The target is a CBS domain-containing protein from Phycisphaerae.

Target sequence: MTTTTQATIETIMTRNPVVISMGTSLAELAEVLEGNQISGVPVVDPHEQIVGVVSKTDLVSRLVEGGRAGFLPDLARAASDLEEPLGSVDDIMTGDPVTAVPTDSIASVARRMASECVHRVIVIDAERRPVGVVTTLDVLGVFPG

Starting binder sequence: RRILPVTLDGIPYIIIIDYPDGRRPRPRFRRADDDADDDDAGLTPREYRRLRLVYILYHLINN

Predicted complex (target, then binder):
Amino acid sequence: MTTTTQATIETIMTRNPVVISMGTSLAELAEVLEGNQISGVPVVDPHEQIVGVVSKTDLVSRLVEGGRAGFLPDLARAASDLEEPLGSVDDIMTGDPVTAVPTDSIASVARRMASECVHRVIVIDAERRPVGVVTTLDVLGVFPG
Amino acid sequence: RRILPVTLDGIPYIIIIDYPDGRRPRPRFRRADDDADDDDAGLTPREYRRLRLVYILYHLINN
Repeated sequence: MTTTTQATIETIMTRNPVVISMGTSLAELAEVLEGNQISGVPVVDPHEQIVGVVSKTDLVSRLVEGGRAGFLPDLARAASDLEEPLGSVDDIMTGDPVTAVPTDSIASVARRMASECVHRVIVIDAERRPVGVVTTLDVLGVFPG
Repeated sequence: RRILPVTLDGIPYIIIIDYPDGRRPRPRFRRADDDADDDDAGLTPREYRRLRLVYILYHLINN
């Protein structure tokens, strides 16, 4: 059935997104991204309120800075660096992530994705807790084939 | 399948990655000089964790 772009974003969002806490180690971030097969994840504070977003690009860029991605000795060095207790998602995340609320229209969220050049938007509730995620593919699925 | 030779602290290891149809890639780890057929056999928890992290970084870069 057809959902119009005037419907709210909550009608197409993926609910119960994977999140990680502030202070999460970069090694745990790597495991969360690989284990859930996702490229990015919201970061939340102790009250579950969004404080940032972090991606595999953020992680890889930090860990192979000065080296070459895909070069195994640099990956071995990077893996050893992940075992250190220093560094957390707080150090590499993007603060002030692009967000939406469940009552935003699909059309308005689509325009914001285009203007901000992002492929996903985190949907938050009134207390700024992540409740969903919407991707460009979710938006494209609104249009009938 | 893909075979990644990895050296950690001067010790050679192998990461073996299988790509089953329609399923996630499956890594296995062993020391390069280990003739055992068991997955991850004889690795200390630290060795396993480090090799697993190398695999995860490889996977994230290529996917």

All structures and binding effects here are computed predictions, not experimental findings.

Problem. What is your best estimate: do the binder edits Leu53 to Phe, Ile56 to Leu and Leu60 to Phe strengthen, weaken or preserve binding?

Solution. They are predicted to strengthen it. All three lie on the binder's helix. Phe53 keeps the leucine's contacts with target Ala27, Ala79 and Leu82 and also reaches Leu26, Ala30 and Leu63. Phe60 gives up a backbone hydrogen bond to target Lys56 but adds Glu34 and Leu59, while binder Leu56 meets the same residues as before. The rings probably fill this largely hydrophobic surface more completely. This variant becomes the current lead.

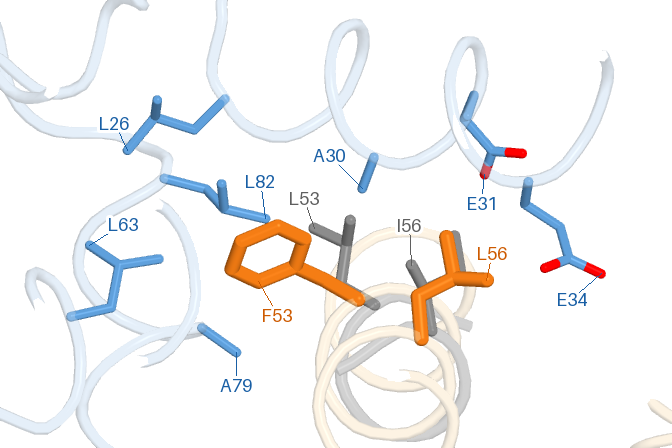
Leu53 to Phe and Ile56 to Leu near target Leu26, Ala30, Glu34 and Leu63, with old side chains gray, new ones orange and target residues blue. Dashes in these pictures mark polar contacts in a single prediction; the text follows the consensus of the predictions, so the two can differ.

Problem. Do Arg49 to Gly, Leu56 to Ala and Leu57 to Ile reduce the binder's affinity?

Solution. Yes, predicted affinity falls sharply, and no reliable binding pose emerges. In the current lead, binder Leu56 lies against target Ala30, Glu31 and Glu34, and Leu57 against Leu59, Leu63 and Leu75. Alanine offers less surface and isoleucine a different shape. Arg49 only grazes the target, but glycine could loosen the helix.

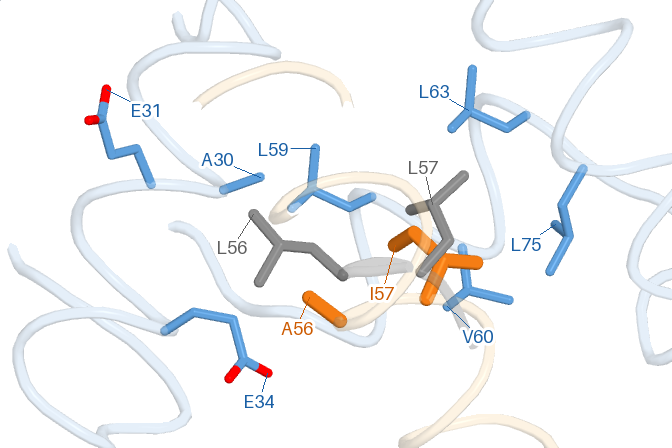
Leu57 to Ile and Leu56 to Ala near target Ala30, Glu34, Leu59, Leu63 and Leu75.

Problem. May I ask whether Arg52 to Asn, Phe53 to Tyr and Val54 to Ala are bad news for binding?

Solution. Yes, very bad news in the prediction, which cannot settle on a complex. Asparagine cannot keep Arg52's salt bridge to target Glu31, and alanine trims the side chain touching target Leu75. Tyrosine brings a hydroxyl to a nonpolar pocket, where it may lack a partner. Any of these could contribute.

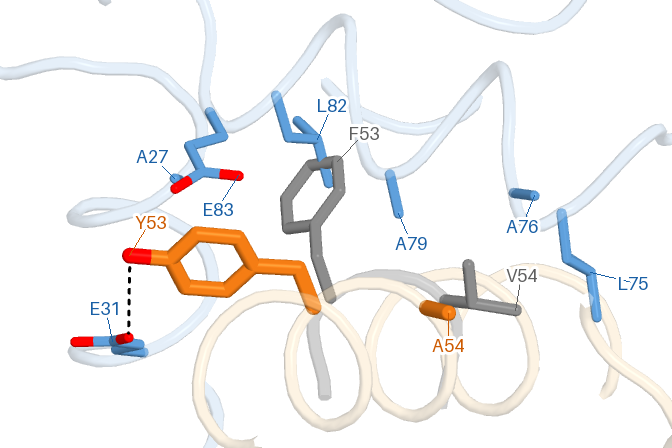
Phe53 to Tyr and Val54 to Ala near target Ala27, Leu75, Ala79 and Leu82.

Problem. If a variant with Leu8 to Asn, Phe53 to Ser and Phe60 to Asp were built, would it beat the current lead?

Solution. Probably not; it is predicted to fall far short, with no dependable pose. Leu8, on the binder's first strand, rests against target Ala76, and both rings cover hydrophobic patches. Small polar replacements would bury less surface, and aspartate could be repelled by target Glu34.

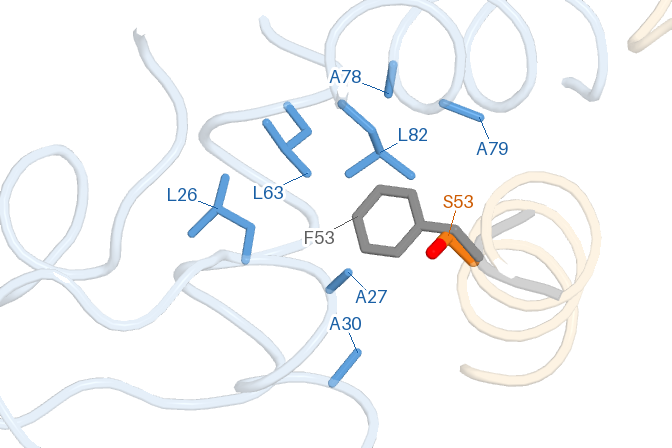
Phe53 to Ser, laid onto the earlier design's pose, near target Leu26, Ala27, Leu63 and Leu82.

Problem. Would you estimate that Arg49 to Ala, Leu56 to Met and Leu57 to Phe strengthen, weaken or preserve binding?

Solution. They weaken it greatly, by this estimate, leaving the binder's placement uncertain. Arg49 has little contact to lose, and both leucine replacements remain hydrophobic, so shape may be the problem. A ring at binder position 57 could crowd target Leu59, Leu63 and Leu75, though this edit is not tested alone.

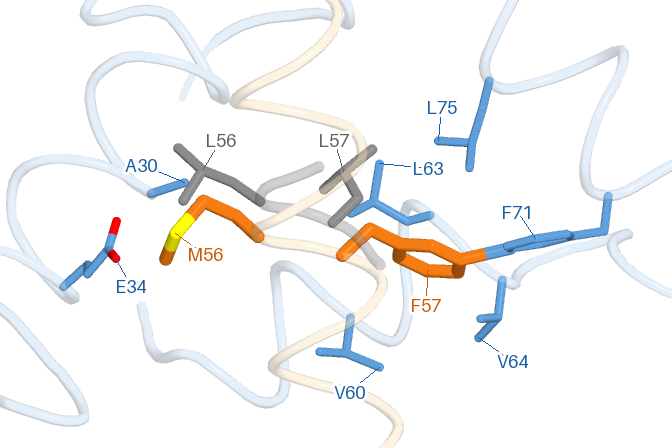
Leu57 to Phe and Leu56 to Met near target Ala30, Glu34, Leu63 and Leu75.

Problem. Do Leu4 to Ala, Phe53 to Ala and Leu57 to Ala lower affinity for the target?

Solution. Yes, computed affinity drops steeply, and no convincing complex forms. Leu4 touches target Leu72 from the binder's strand, while Phe53 and Leu57 sit a helical turn apart and share target Leu63. Shortening both helix residues probably hollows out the middle of the interface.

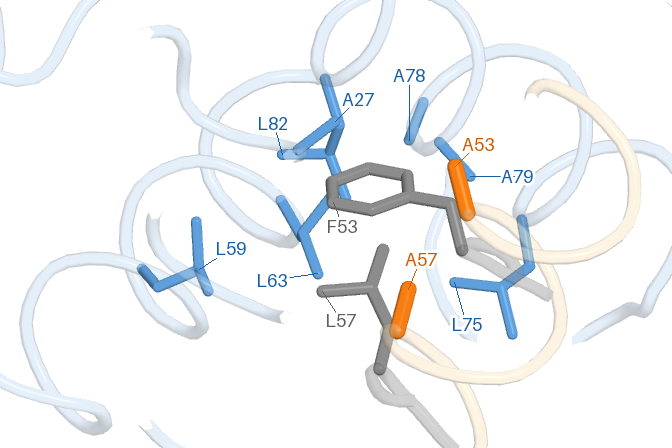
Phe53 to Ala and Leu57 to Ala near target Ala27, Leu59, Leu63, Leu75 and Leu82.

Problem. Are Asp21 to Ala, Phe53 to Leu and Phe60 to Leu bad news for binding?

Solution. Yes, the predicted loss is large. Binder Leu53 no longer reaches target Leu26, Ala30 or Leu63. Binder Leu60 regains the backbone hydrogen bond to target Lys56 but loses Glu34 and Leu59. A new salt bridge from binder Arg52 to target Glu34 does not compensate. Since loop position 21 makes no lasting contact either way, the result points to the two rings as a pair.

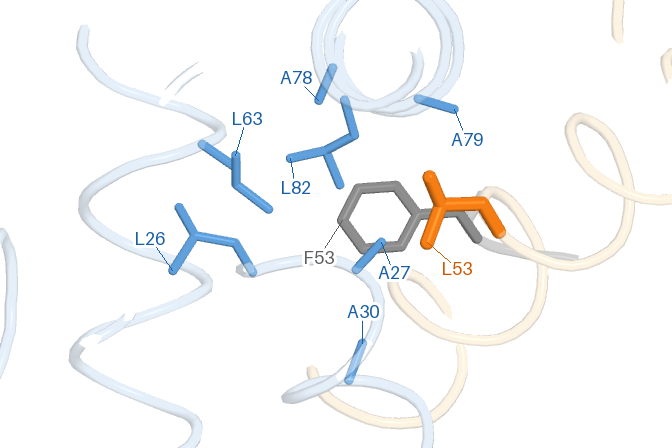
Phe53 to Leu near target Leu26, Ala27, Ala30, Leu63 and Leu82.

Problem. Assuming Arg52 to Glu, Leu56 to Asn and Phe60 to Ile were made, would the variant outdo the current lead?

Solution. Probably not; it is expected to trail far behind, and its pose is unresolved. Glutamate would turn the salt bridge with target Glu31 into a meeting of like charges. Asparagine and isoleucine would also offer less nonpolar surface around target Ala30, which both original residues touch.

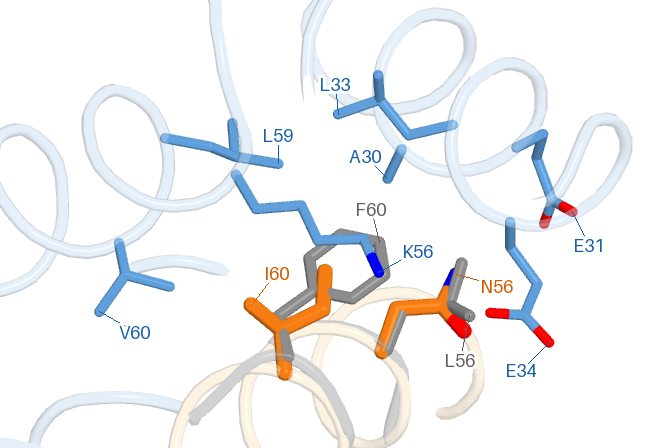
Phe60 to Ile and Leu56 to Asn, laid onto the earlier design's pose, near target Ala30, Glu31, Leu33 and Leu59.

Problem. By your best estimate, do Leu4 to Ala, Asp21 to Ala and Asn63 to Gln strengthen, weaken or preserve binding?

Solution. They strengthen it, by this estimate. Ala4 still touches target Leu72, and nearby binder Val6 now meets Leu72, Pro73 and Ala76, although binder Arg46 loses a salt bridge to target Glu83. The smaller residue may let the strand settle closer. Binder positions 21 and 63 make no steady contact before or after, so contacts do not explain any part they play. All three edits carry into the current lead.

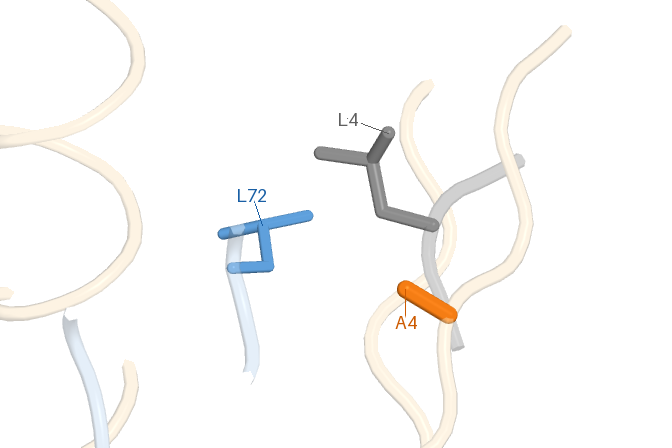
Leu4 to Ala beside target Leu72.

Problem. Do Leu56 to Ala, Phe60 to Tyr and Ile61 to Val reduce affinity?

Solution. Yes, modelled affinity decreases greatly, and no trustworthy pose is found. Alanine shortens the side chain over target Ala30, Glu31 and Glu34, and valine shortens the one against target Val60, Ala69, Gly70 and Leu75. Tyrosine's hydroxyl may also sit poorly near target Leu33 and Leu59.

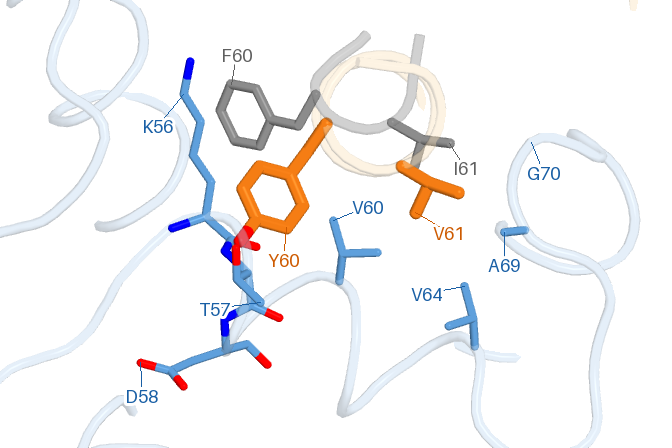
Phe60 to Tyr and Ile61 to Val, laid onto the earlier design's pose, near target Lys56, Val60, Ala69 and Gly70.

Problem. May I ask whether Arg49 to Gln, Val54 to Phe and Leu56 to Val spell trouble for binding?

Solution. Yes, serious trouble in the prediction, with no clear docking position. Binder Val54 lies against target Leu75 and Ala76, on a helix that may leave no room for a ring. Valine at binder position 56 has less reach than leucine and favors helices less. Arg49 only brushes target Leu86, making it a less obvious cause.

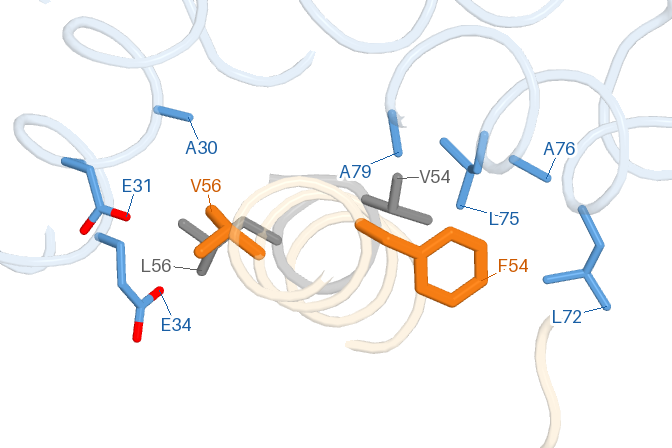
Val54 to Phe and Leu56 to Val near target Ala30, Glu34, Leu75 and Ala76.

Problem. If built, would a variant with Ala4 to Pro, Arg24 to Gln and Phe60 to Trp beat the current lead?

Solution. Probably not; it is predicted to fall short. Trp60 keeps most of phenylalanine's contacts and forms a hydrogen bond to target Glu34, but Gln24, in a binder loop, loses the salt bridge to that residue. Pro4 hardly reaches target Leu72, and binder Leu8 leaves target Ala79 and Ser80. The lost charge pair and a disturbed strand could explain the decline without tryptophan being at fault.

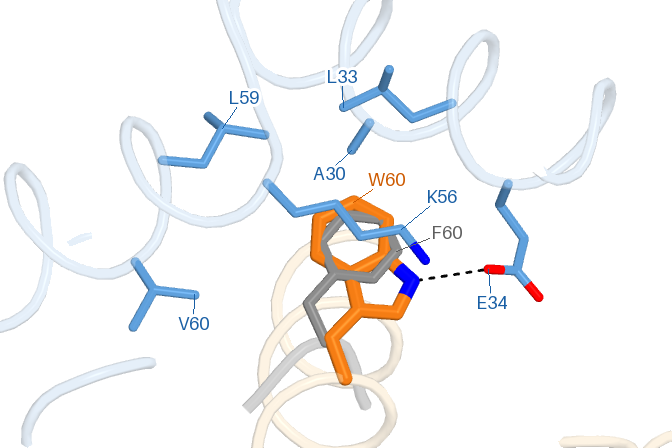
Phe60 to Trp near target Ala30, Leu33, Glu34, Lys56 and Leu59.

Problem. Do you estimate that Leu56 to Ile, Phe60 to Leu and Ile61 to Arg strengthen, weaken or preserve binding?

Solution. They are predicted to weaken it greatly. Binder Ile56 keeps the same partners, but Leu60 retains only target Lys56, and Arg61 loses target Gly70 and Leu75. The end of the helix seems to lose its hydrophobic grip, and the binder's strand sheds contacts too.

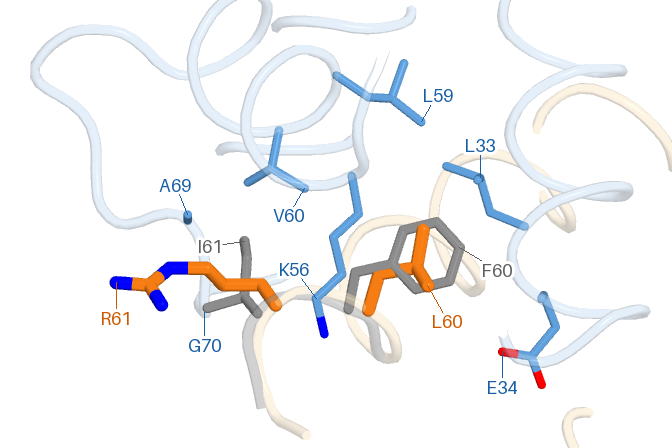
Phe60 to Leu and Ile61 to Arg near target Leu33, Lys56, Val60 and Gly70.

Problem. Do Arg46 to Gln, Leu57 to Val and Ile61 to Met reduce the binder's affinity?

Solution. No, predicted affinity increases. Val57 keeps target Leu63 and trades Leu59 and Leu75 for Val60. Flexible Met61 exchanges target Ala69 for Val64 while keeping Val60, Gly70 and Leu75. Gln46 replaces a salt bridge to target Glu84 with a hydrogen bond. A shorter residue and a longer one a turn apart may fit better together, but no single edit can be credited. This variant becomes the current lead.

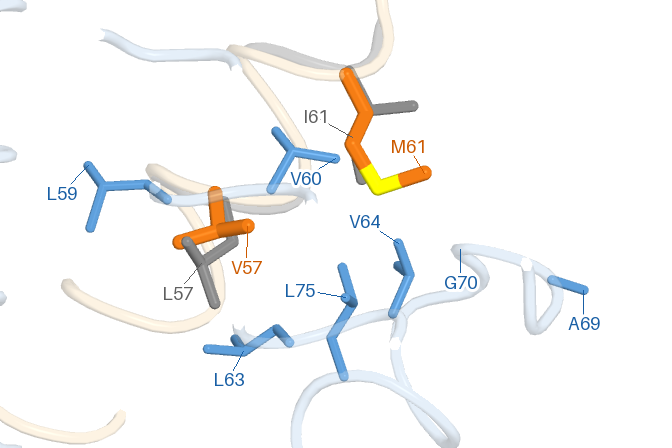
Ile61 to Met and Leu57 to Val near target Val60, Leu63, Val64 and Leu75.

Problem. Would Phe53 to Tyr, Val54 to Thr and Leu56 to Ile be bad news for binding?

Solution. Yes, very bad news by this prediction, which yields no reliable complex. Phe53 now also touches target Leu59 and Leu86, and Val54 faces target Leu75 and Ala76. Adding hydroxyls at both nonpolar sites is probably costly, and isoleucine may fit less well than leucine at binder position 56.

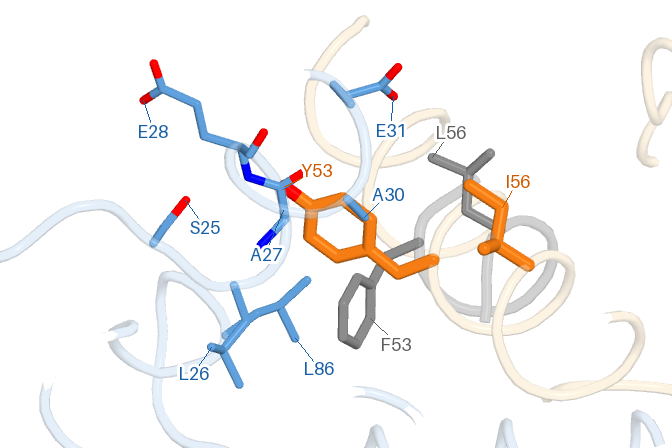
Phe53 to Tyr and Leu56 to Ile, laid onto the earlier design's pose, near target Leu26, Ala27, Ala30 and Leu86.

Problem. Assuming a variant with Phe53 to Val, Phe60 to Glu and Met61 to Phe were built, would it surpass the current lead?

Solution. Probably not; it is expected to be far weaker and cannot be placed with confidence. Valine would underfill Phe53's pocket, and glutamate would put a negative charge near target Leu33 and Glu34. A rigid ring may also suit the surface around target Val64 and Gly70 less well than methionine.

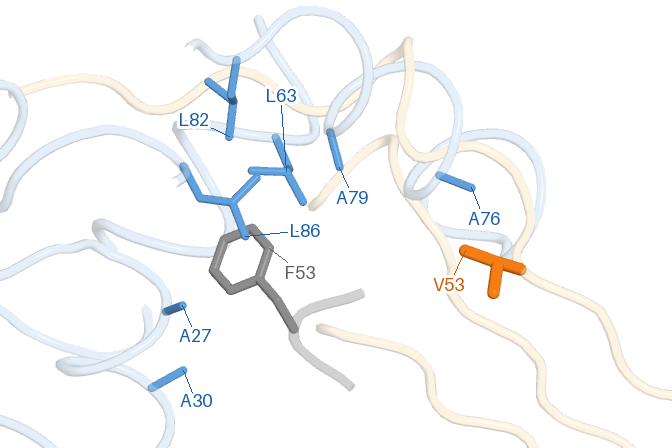
Phe53 to Val, laid onto the earlier design's pose, near target Ala27, Leu63, Leu82 and Leu86.

Problem. What is your estimate: do Ala4 to Ile, Leu56 to Ile and Val57 to Leu strengthen, weaken or preserve binding?

Solution. They weaken it greatly, by this estimate. Binder Ile4 and Ile56 keep their partners, and Leu57 trades target Val60 for Leu59 and Leu75. However, binder Val6 loses target Leu72 and Ala76, and binder Asp9 loses its backbone hydrogen bond to target Ser80. Added bulk may displace the strand, but contacts are gained elsewhere and do not fully explain so large a drop.

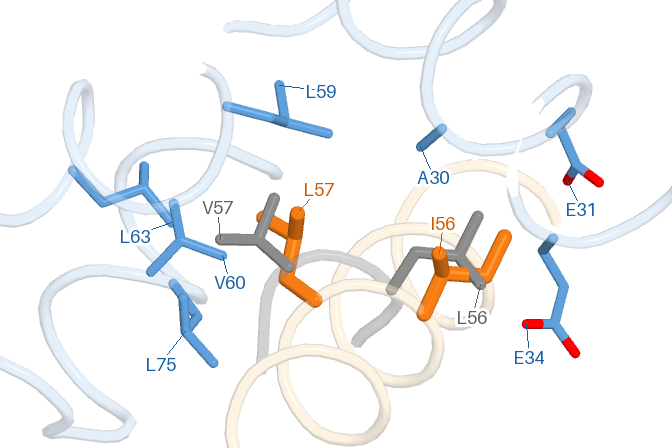
Leu56 to Ile and Val57 to Leu near target Ala30, Glu34, Val60 and Leu63.

Problem. Do Val6 to His, Phe53 to Lys and Gln63 to Leu reduce affinity?

Solution. Yes, computed affinity falls sharply, and the pose is left undetermined. Lysine would bring a charge into Phe53's leucine-lined pocket, and histidine a polar ring against target Leu72 and Pro73. Leucine also cannot keep the hydrogen bond that binder Gln63 now makes to target Lys56.

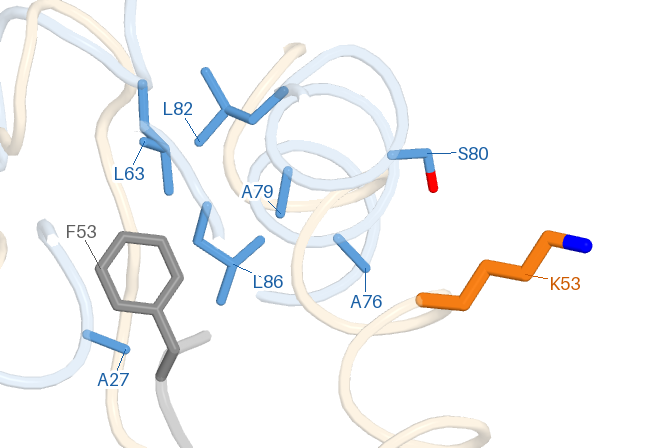
Phe53 to Lys, laid onto the earlier design's pose, near target Ala27, Leu63, Leu82 and Leu86.

Problem. May I ask whether Val6 to Tyr, Leu8 to Glu and Ile15 to Lys are bad news for binding?

Solution. Yes, the predicted harm is large, and no credible pose remains. These strand residues cover the target helix from Leu72 to Ser80, with binder Ile15 resting on Leu72. A bulky ring and two charges probably disrupt that mostly nonpolar contact, and might unsettle the binder's own fold.

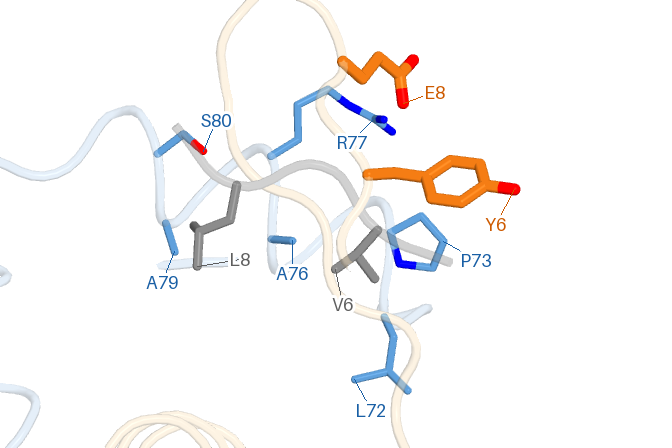
Val6 to Tyr and Leu8 to Glu, laid onto the earlier design's pose, near target Leu72, Pro73, Ala76 and Ser80.

The best design overall is the variant that introduces Gln46, Val57 and Met61, keeping Ala4, Ala21, Phe53, Leu56, Phe60 and Gln63 from earlier leads. It is predicted to bind far better than the start, with a confidently modelled interface.

Final binder sequence: RRIAPVTLDGIPYIIIIDYPAGRRPRPRFRRADDDADDDDAGLTPQEYRRLRFVYLVYHFMNQ

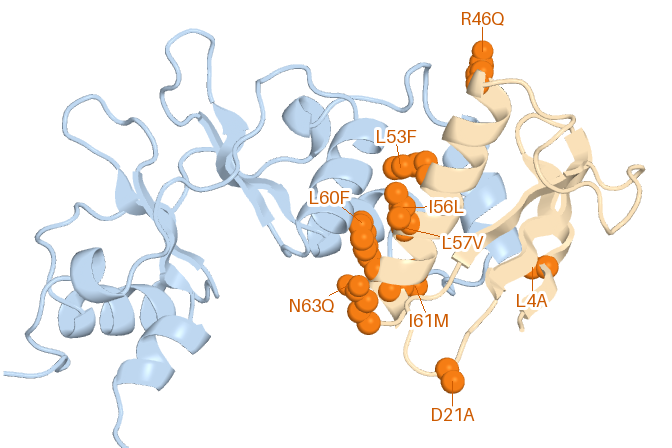
The whole final complex, with the target pale blue, the binder pale orange and side chains that differ from the start as orange spheres.

For this target, the predictions favor a hydrophobic helix face anchored by two phenylalanines. Binder Phe53 fills the pocket formed by target Leu26, Ala27, Leu63, Ala79 and Leu82, while Phe60 covers target Ala30, Leu33 and Leu59. Around them, the favored binder residues are leucine at 56, compact valines at 54 and 57, and flexible methionine at 61. On the strands, a small Ala4 with nonpolar Val6, Leu8 and Ile15 suits the target helix beginning at Leu72.

Polar side chains are favored at the rim, where binder Arg24, Arg50 and Arg52 pair with target Glu34, Glu84 and Glu31, and binder Gln46 and Gln63 form hydrogen bonds to target Glu84 and Lys56. The predictions argue against shrinking either anchor, putting hydroxyls or charges on the nonpolar face, adding rings at binder positions 54 or 57, or removing the arginines that pair with target Glu31 and Glu34. Because every variant combines edits, these preferences are firmer as a pattern than at any single position.